The target was a RING-type domain-containing protein from Percomorphaceae, possibly a single domain of it. The site was a largely hydrophobic helical surface running from about E99 to L118, with H81 and the loop residues S66 and R67 nearby.

Target sequence: MSSNKMQTCKCKEKCYDPNDTTLTFVEGEDDMDYYKSLRARMSCGHSVTPMSLTSWCHHLLDQGESRFVCGQPDCNAEWSHEEVCKMALLTPAEIKYFEKKMLSSTVMNYLETISKLLNLNVQK

Starting minibinder, the first baseline: NDSISSSYEIIEEIKELFKIIIELIKEAIKASRNGNDDEVEAILKEIKKLAIEIFELIEEMLN

Folding the sequences together gives this model.
């Protein structure tokens, strides 16, 4: 009766609730079929899955950014921390990691600015 | 008494303190070039105070 699948949906716990009325889901049929993951629109209008947004924000933090910005061409939208936490369905551990990376990047960026300021003025 | 978002607020406060320190450094350099050693000393004491506040905020976030 029931068939055994090698691969039940292992896409994880991080999927949007299709009944969540606070989300604006993507209406394109081909997009939904292609990934089987429900996608929702960010404040900038571009769509994400929880995993794709988590990965993108992780990438930004690894590059030393302290701001979450949309990666789509010609999109300059910045997302709030609250929007990212909600839309990426961040776990408490992921939130803690993001906060520590933001702190580290912030401090290092300002220390670099100070170092450059002092170096320029030593030459003068 | 703080919510989960308090870590984000701490980061923003650290940013503001750093911005103030950067401006004070520029002022100290200007005062030094003008030979105003008393003004340089006063500015350096202010910078030290703000740096201590930054370290306290960092410790708060890491605890």
């Amino acid at each position: 009766m029931s068939s055994n699948k090698m691969q039940t949906c292992k896409c994880k716990e991080k999927c949007y609730d299709p009944n969540d009325t606070t989300l604006t889901f993507v209406e394109g049929e081909d997009d939904m079929d292609y990934y089987k993951s429900l996608r929702a629109r960010m404040s900038c209008g571009h769509s994400v899955t929880p995993m794709s947004l988590t990965s993108w924000c992780h990438h930004l933090l690894d590059q030393g950014e302290s701001r979450f910005v949309c990666g789509q061409p010609d999109c300059n939208a910045e997302w709030s921390h609250e929007e990212v936490c909600k839309m990426a369905l961040l776990t408490p551990a992921e939130i803690k990691y993001f906060e520590k990376k933001m702190l580290s990047s912030t401090v290092m960026n300002y220390l670099e600015t100070i170092s450059k300021l002092l170096n320029l003025n030593v030459q003068k | 008494n703080d919510s989960i978002s308090s870590s984000y607020e701490i980061i923003e406060e650290i940013k503001e303190l750093f911005k103030i320190i950067i401006e004070l450094i520029k002022e100290a350099i200007k005062a030094s070039r003008n030979g105003n050693d008393d003004e340089v000393e006063a500015i350096l004491k202010e910078i030290k105070k703000l740096a201590i506040e930054i370290f306290e905020l960092i410790e708060e976030m890491l605890n």

All structures were modelled, and every verdict on binding was a prediction drawn from them rather than a measurement.

The first variant combined I22F and I25V in binder helix 1. I22 had rested on target Y110, T113 and I114, and I25 on I114 and L117. The pair appeared highly detrimental to predicted binding. No reliable pose emerged, perhaps because a rigid ring was too bulky at position 22, although the changes were not separated.

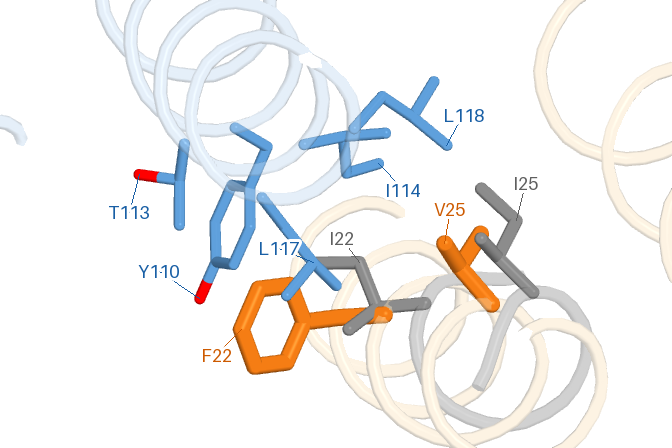
I22F and I25V near target Y110, T113, I114, L117 and L118, with old side chains gray, new ones orange and target residues blue. Only one of the repeated predictions is pictured each time, with dashes for its possible hydrogen bonds; some don't hold up in repeat predictions, and the text doesn't count them.

I25V was next paired with S7G, which replaced a helix 1 serine hydrogen-bonded to target E99. The computed verdict was beneficial, and this became the baseline. G7 only grazed E99, which binder I11 now packed against; V25 kept L117, while both it and I22 lost I114. These contacts did not explain the gain, but the tolerance of valine cast suspicion on I22F in the earlier failure.

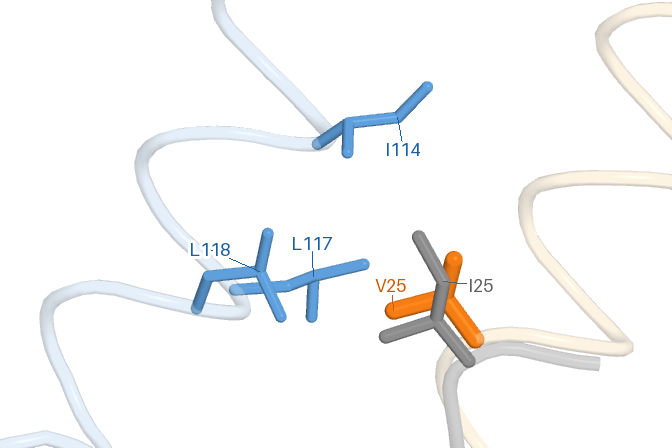
I25V beside target I114, L117 and L118.

I22V shortened the side chain on target Y110 and T113, and R33N replaced a helix 1 arginine hydrogen-bonded to target N121. Predicted affinity held steady. V22 kept both partners, whereas N33 scarcely reached N121, suggesting that the bond was dispensable.

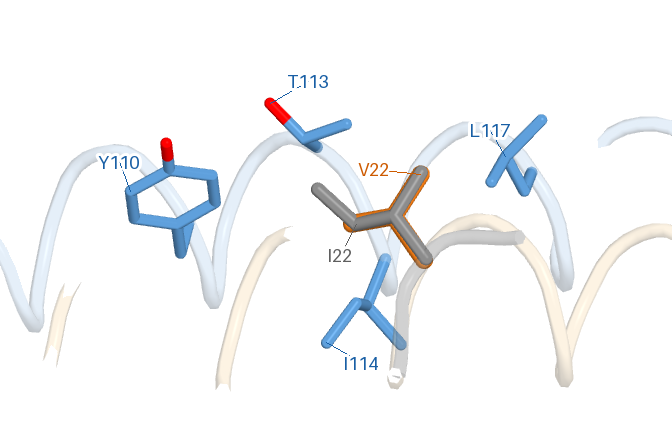
I22V with target Y110, T113, I114 and L117.

S5A altered a binder loop residue with no lasting contact, and R33Q again replaced the partner of target N121. This sequence was predicted to bind about as tightly as the baseline. A5 stayed free and Q33 only brushed N121, further evidence that this polar contact mattered little.

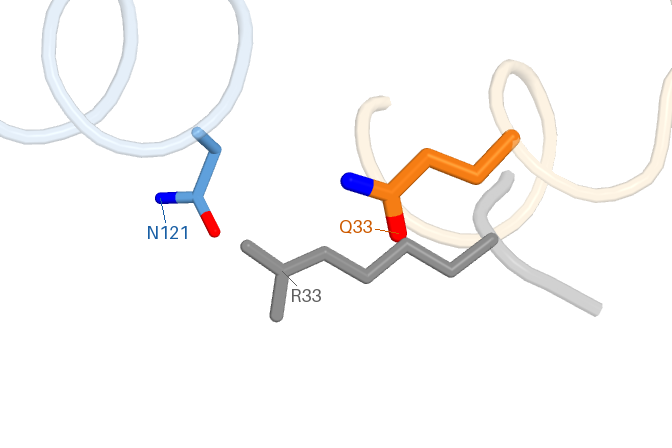
R33Q near target N121.

I4V trimmed a binder loop residue lying on target C85 and I95, while R33M removed the group bonding to N121. The pair appeared inconsequential for modelled binding. Neither new residue held a contact. Both positions were probably peripheral, though binder K15 bonding to target S66 and I22 regaining I114 may have compensated.

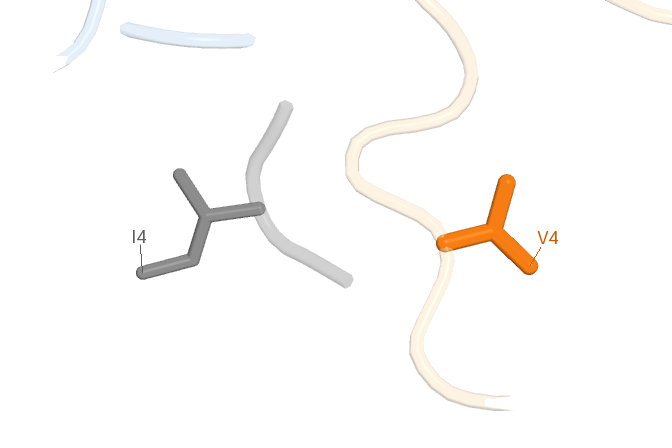
I4V, with the old binder laid onto the new pose and no target residue close enough to draw.

G7I enlarged the glycine beside target E99, and F18K replaced the helix 1 ring that lay on target V107, Y110 and I114. The computed verdict was strongly detrimental, with no dependable pose. Burying a charge in that hydrophobic patch would be costly, but crowding by I7 could also have contributed.

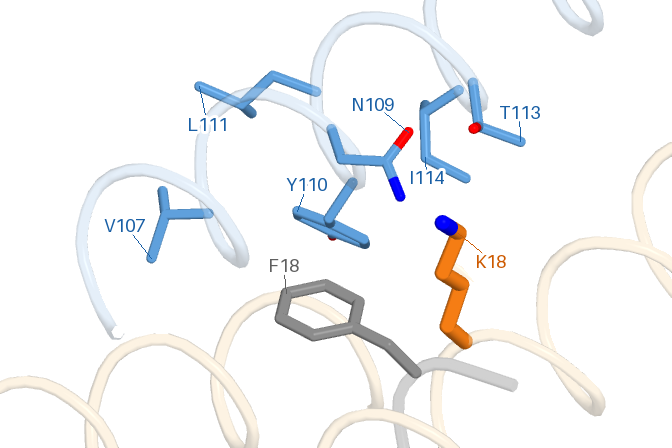
F18K among target V107, Y110, L111 and I114.

F18M exchanged the same ring for a flexible nonpolar chain, and M61Q altered a helix 2 residue packed against target E99 and L103. Predicted affinity declined steeply, and the complex could not be modelled with confidence. Methionine may have lacked the ring's broad surface, or polar glutamine may have suited L103 poorly.

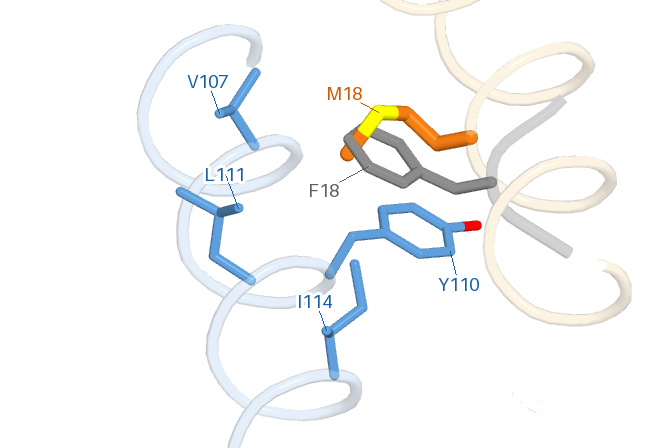
F18M with target V107, Y110, L111 and I114.

K26Q changed a helix 1 lysine lying on target L117, and M61L the methionine on E99 and L103. Binding was predicted to be about as tight as before. Both new residues kept those contacts, suggesting that position 26 needed no charge and that leucine supplied comparable nonpolar surface.

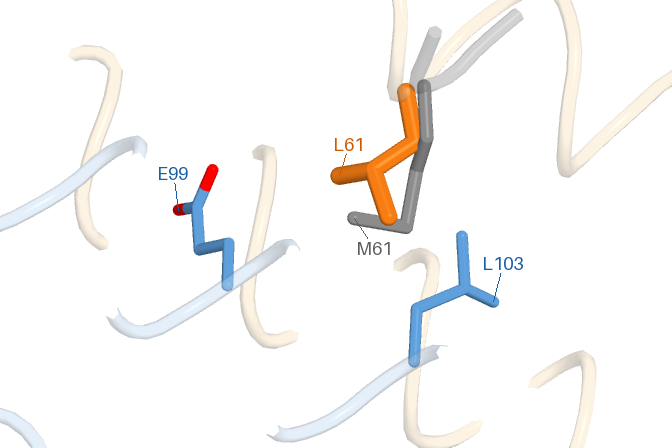
M61L against target E99 and L103.

S5D placed an acid at the unengaged binder loop position, and M61I again replaced the methionine on target E99 and L103. The changes appeared to make little difference to predicted binding. D5 made no lasting contact and I61 retained only L103, probably the more useful partner for an aliphatic chain.

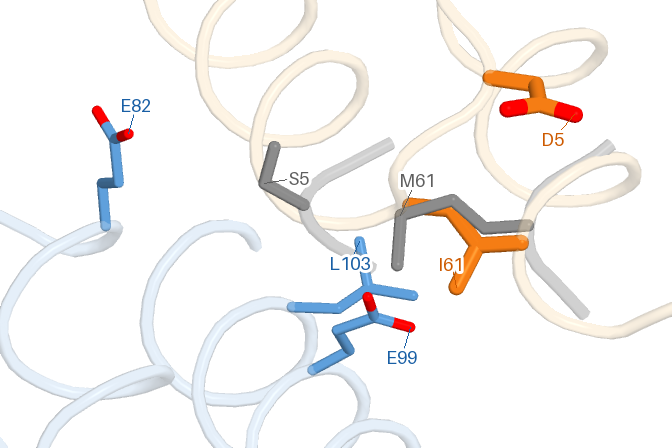
M61I and S5D with target E82, E99 and L103.

Y8R replaced a helix 1 tyrosine touching target H81, E99 and M102, and V25L enlarged the valine on L117. The computed verdict was detrimental. R8 kept H81 and made a backbone hydrogen bond with E99 but lost M102, while L25 added I114. Lost aromatic packing or the extra bulk at position 25 could each have been responsible.

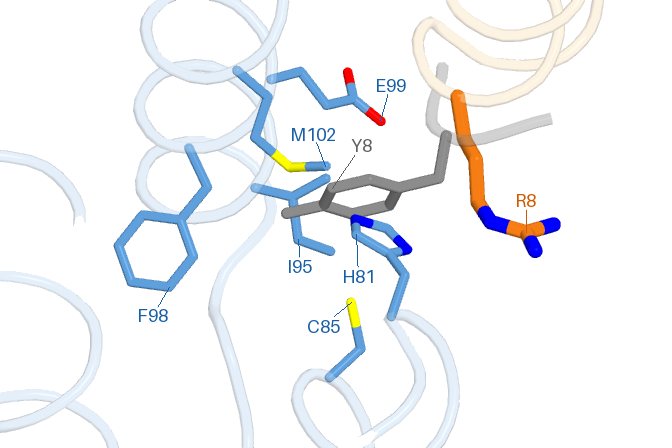
Y8R near target H81, F98, E99 and M102.

Y8G removed the ring on target H81, E99 and M102, and F18V shrank the one on V107, Y110 and I114. Predicted affinity fell sharply, and no credible pose remained. The pair probably stripped away too much packing surface, and glycine may also have loosened the helix.

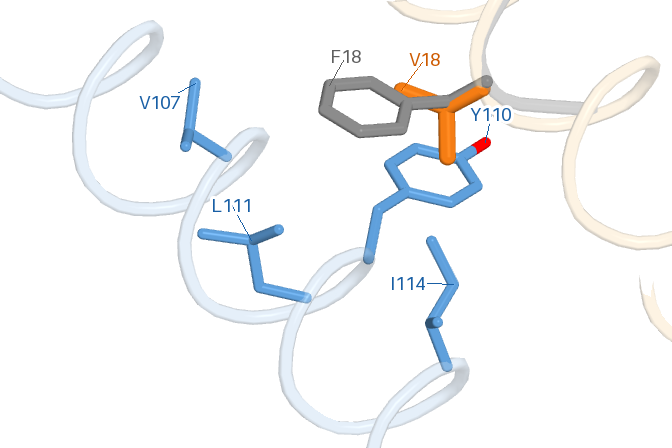
F18V laid onto the earlier design's pose, with target V107, Y110, L111 and I114.

K15R changed a helix 1 lysine resting on target T106 and Y110, and M61F put a ring in place of the methionine on E99 and L103. This sequence was predicted to bind more tightly and became the baseline. R15 kept its partners, hydrogen-bonded to the target S66 backbone and packed on R67 despite their like charges. F61 added target K100, although binder I58 lost L103. The wider reach of either new residue could have accounted for the gain.

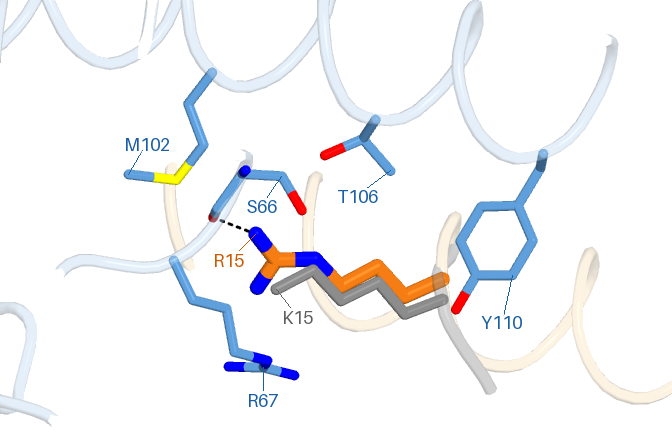
K15R with target S66, R67, T106 and Y110.

E12P and I21T changed helix 1 residues that only grazed target R67 and I114, respectively. The pair appeared very damaging to predicted binding, leaving no reliable pose. With so little contact at stake, the fold may have suffered: proline disrupts helices, and threonine may have weakened the binder's hydrophobic core.

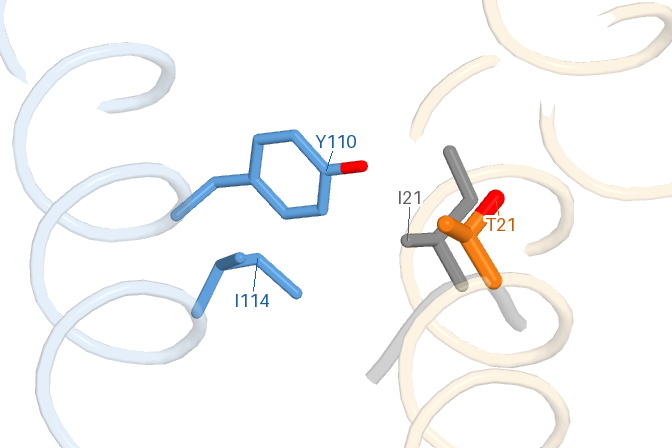
I21T near target Y110 and I114.

F18I replaced the ring on target V107, Y110 and I114, and K26F the lysine on L117. The computed verdict was severely detrimental, without a trustworthy pose. Every replacement of F18 had ended this way, suggesting a need for its flat ring, though each had come with a second change.

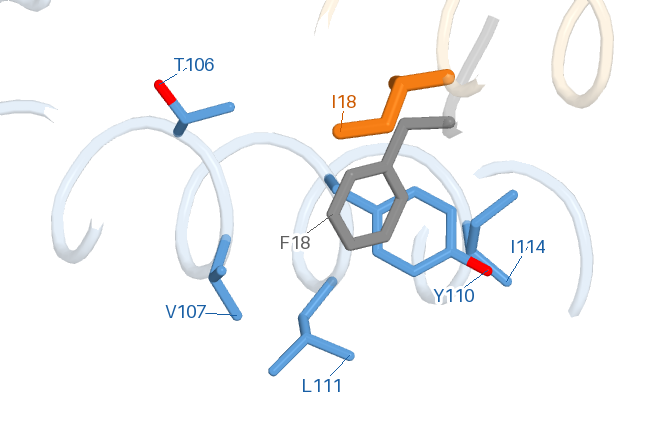
F18I among target T106, V107, Y110, L111 and I114.

I29K changed a helix 1 residue packed on target L117 and N121, and L62F a helix 2 residue then lacking a stable contact. Predicted affinity improved, and both changes were carried forward. K29 lay on L117 and hydrogen-bonded to its backbone, F62 reached target L103, and binder S5 bonded to E99. Lysine plausibly suited this edge by offering a nonpolar stem and a polar tip, but its contribution was not isolated.

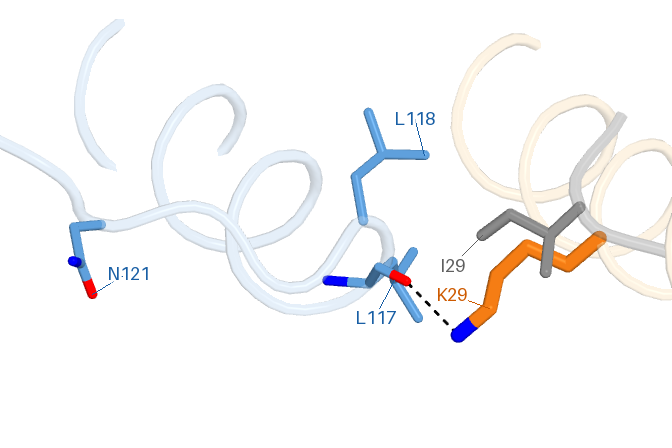
I29K with target L117, L118 and N121.

In helix 1, I14V shortened a residue that barely met target L103, and K19D reversed the charge of a lysine lying on Y110 close to R67. The sequence was predicted to bind more tightly and became the baseline. V14 packed on L103, and D19 hydrogen-bonded to Y110 while still packing against it. These gains and relief of repulsion from R67 may have outweighed lost contacts, including binder R15 with T106 and F62 with L103.

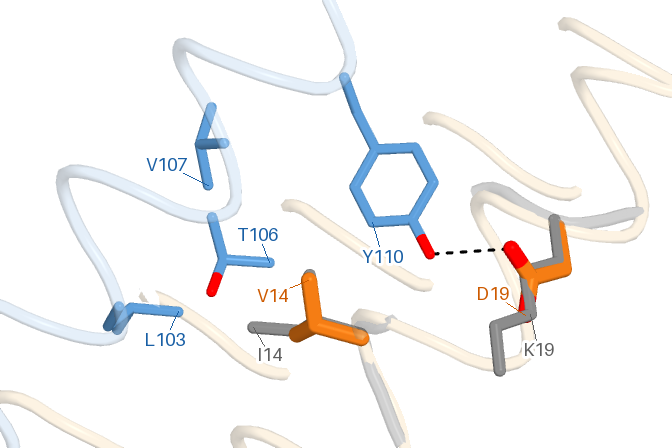
K19D and I14V with target L103, T106, V107 and Y110.

S3N in the binder loop and I43L in helix 2 changed residues with no lasting target contact. They appeared inconsequential for predicted binding. Neither new residue engaged the target, as expected for conservative changes away from the interface.

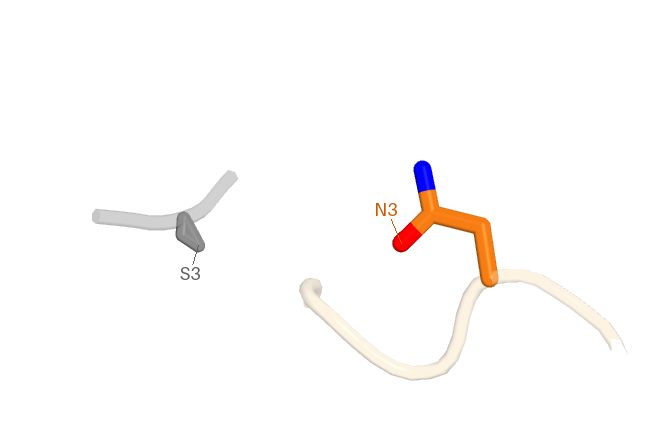
S3N, with the old binder laid onto the new pose and no target residue near enough to draw.

The best design carried S7G, I14V, K15R, K19D, I25V, I29K, M61F and L62F. It was predicted to bind far better than the start, with a confidently modelled interface.

Final sequence: NDSISSGYEIIEEVRELFDIIIELVKEAKKASRNGNDDEVEAILKEIKKLAIEIFELIEEFFN

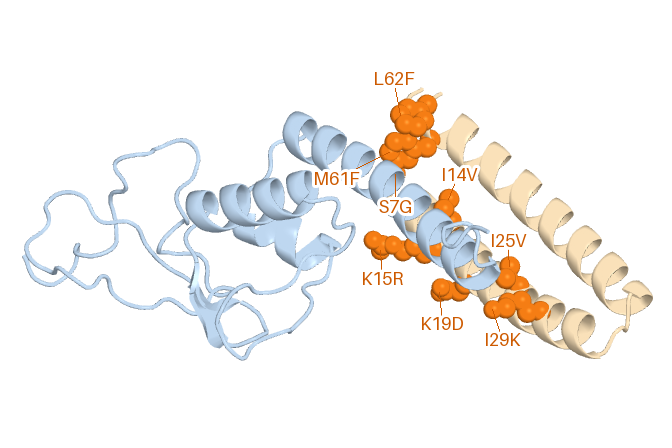
The final complex, with the target pale blue, the binder pale orange and side chains differing from the start as orange spheres.

Overall, the predictions favored a hydrophobic stripe along binder helix 1, centred on F18 against target V107, Y110, L111 and I114. Aliphatic side chains flanked it: I11 and V14 by L103, isoleucine or valine at position 22 on Y110 and T113, and V25 on L117 and L118. Aromatic rings covered one end, with binder Y8 on target H81 and M102, F61 on E99, K100 and L103, and F62 on K100. At the rim, the favored design used hydrogen-bonding side chains: R15 to the target S66 backbone, D19 to Y110 and K29 to the L117 backbone. Binder positions 3, 4, 5, 33 and 43 tolerated the changes tried. With the caveat that all changes came in pairs, the predictions argued against replacing F18 or Y8, adding bulk at positions 22 or 25, a polar residue at 21 or 61, and proline within helix 1.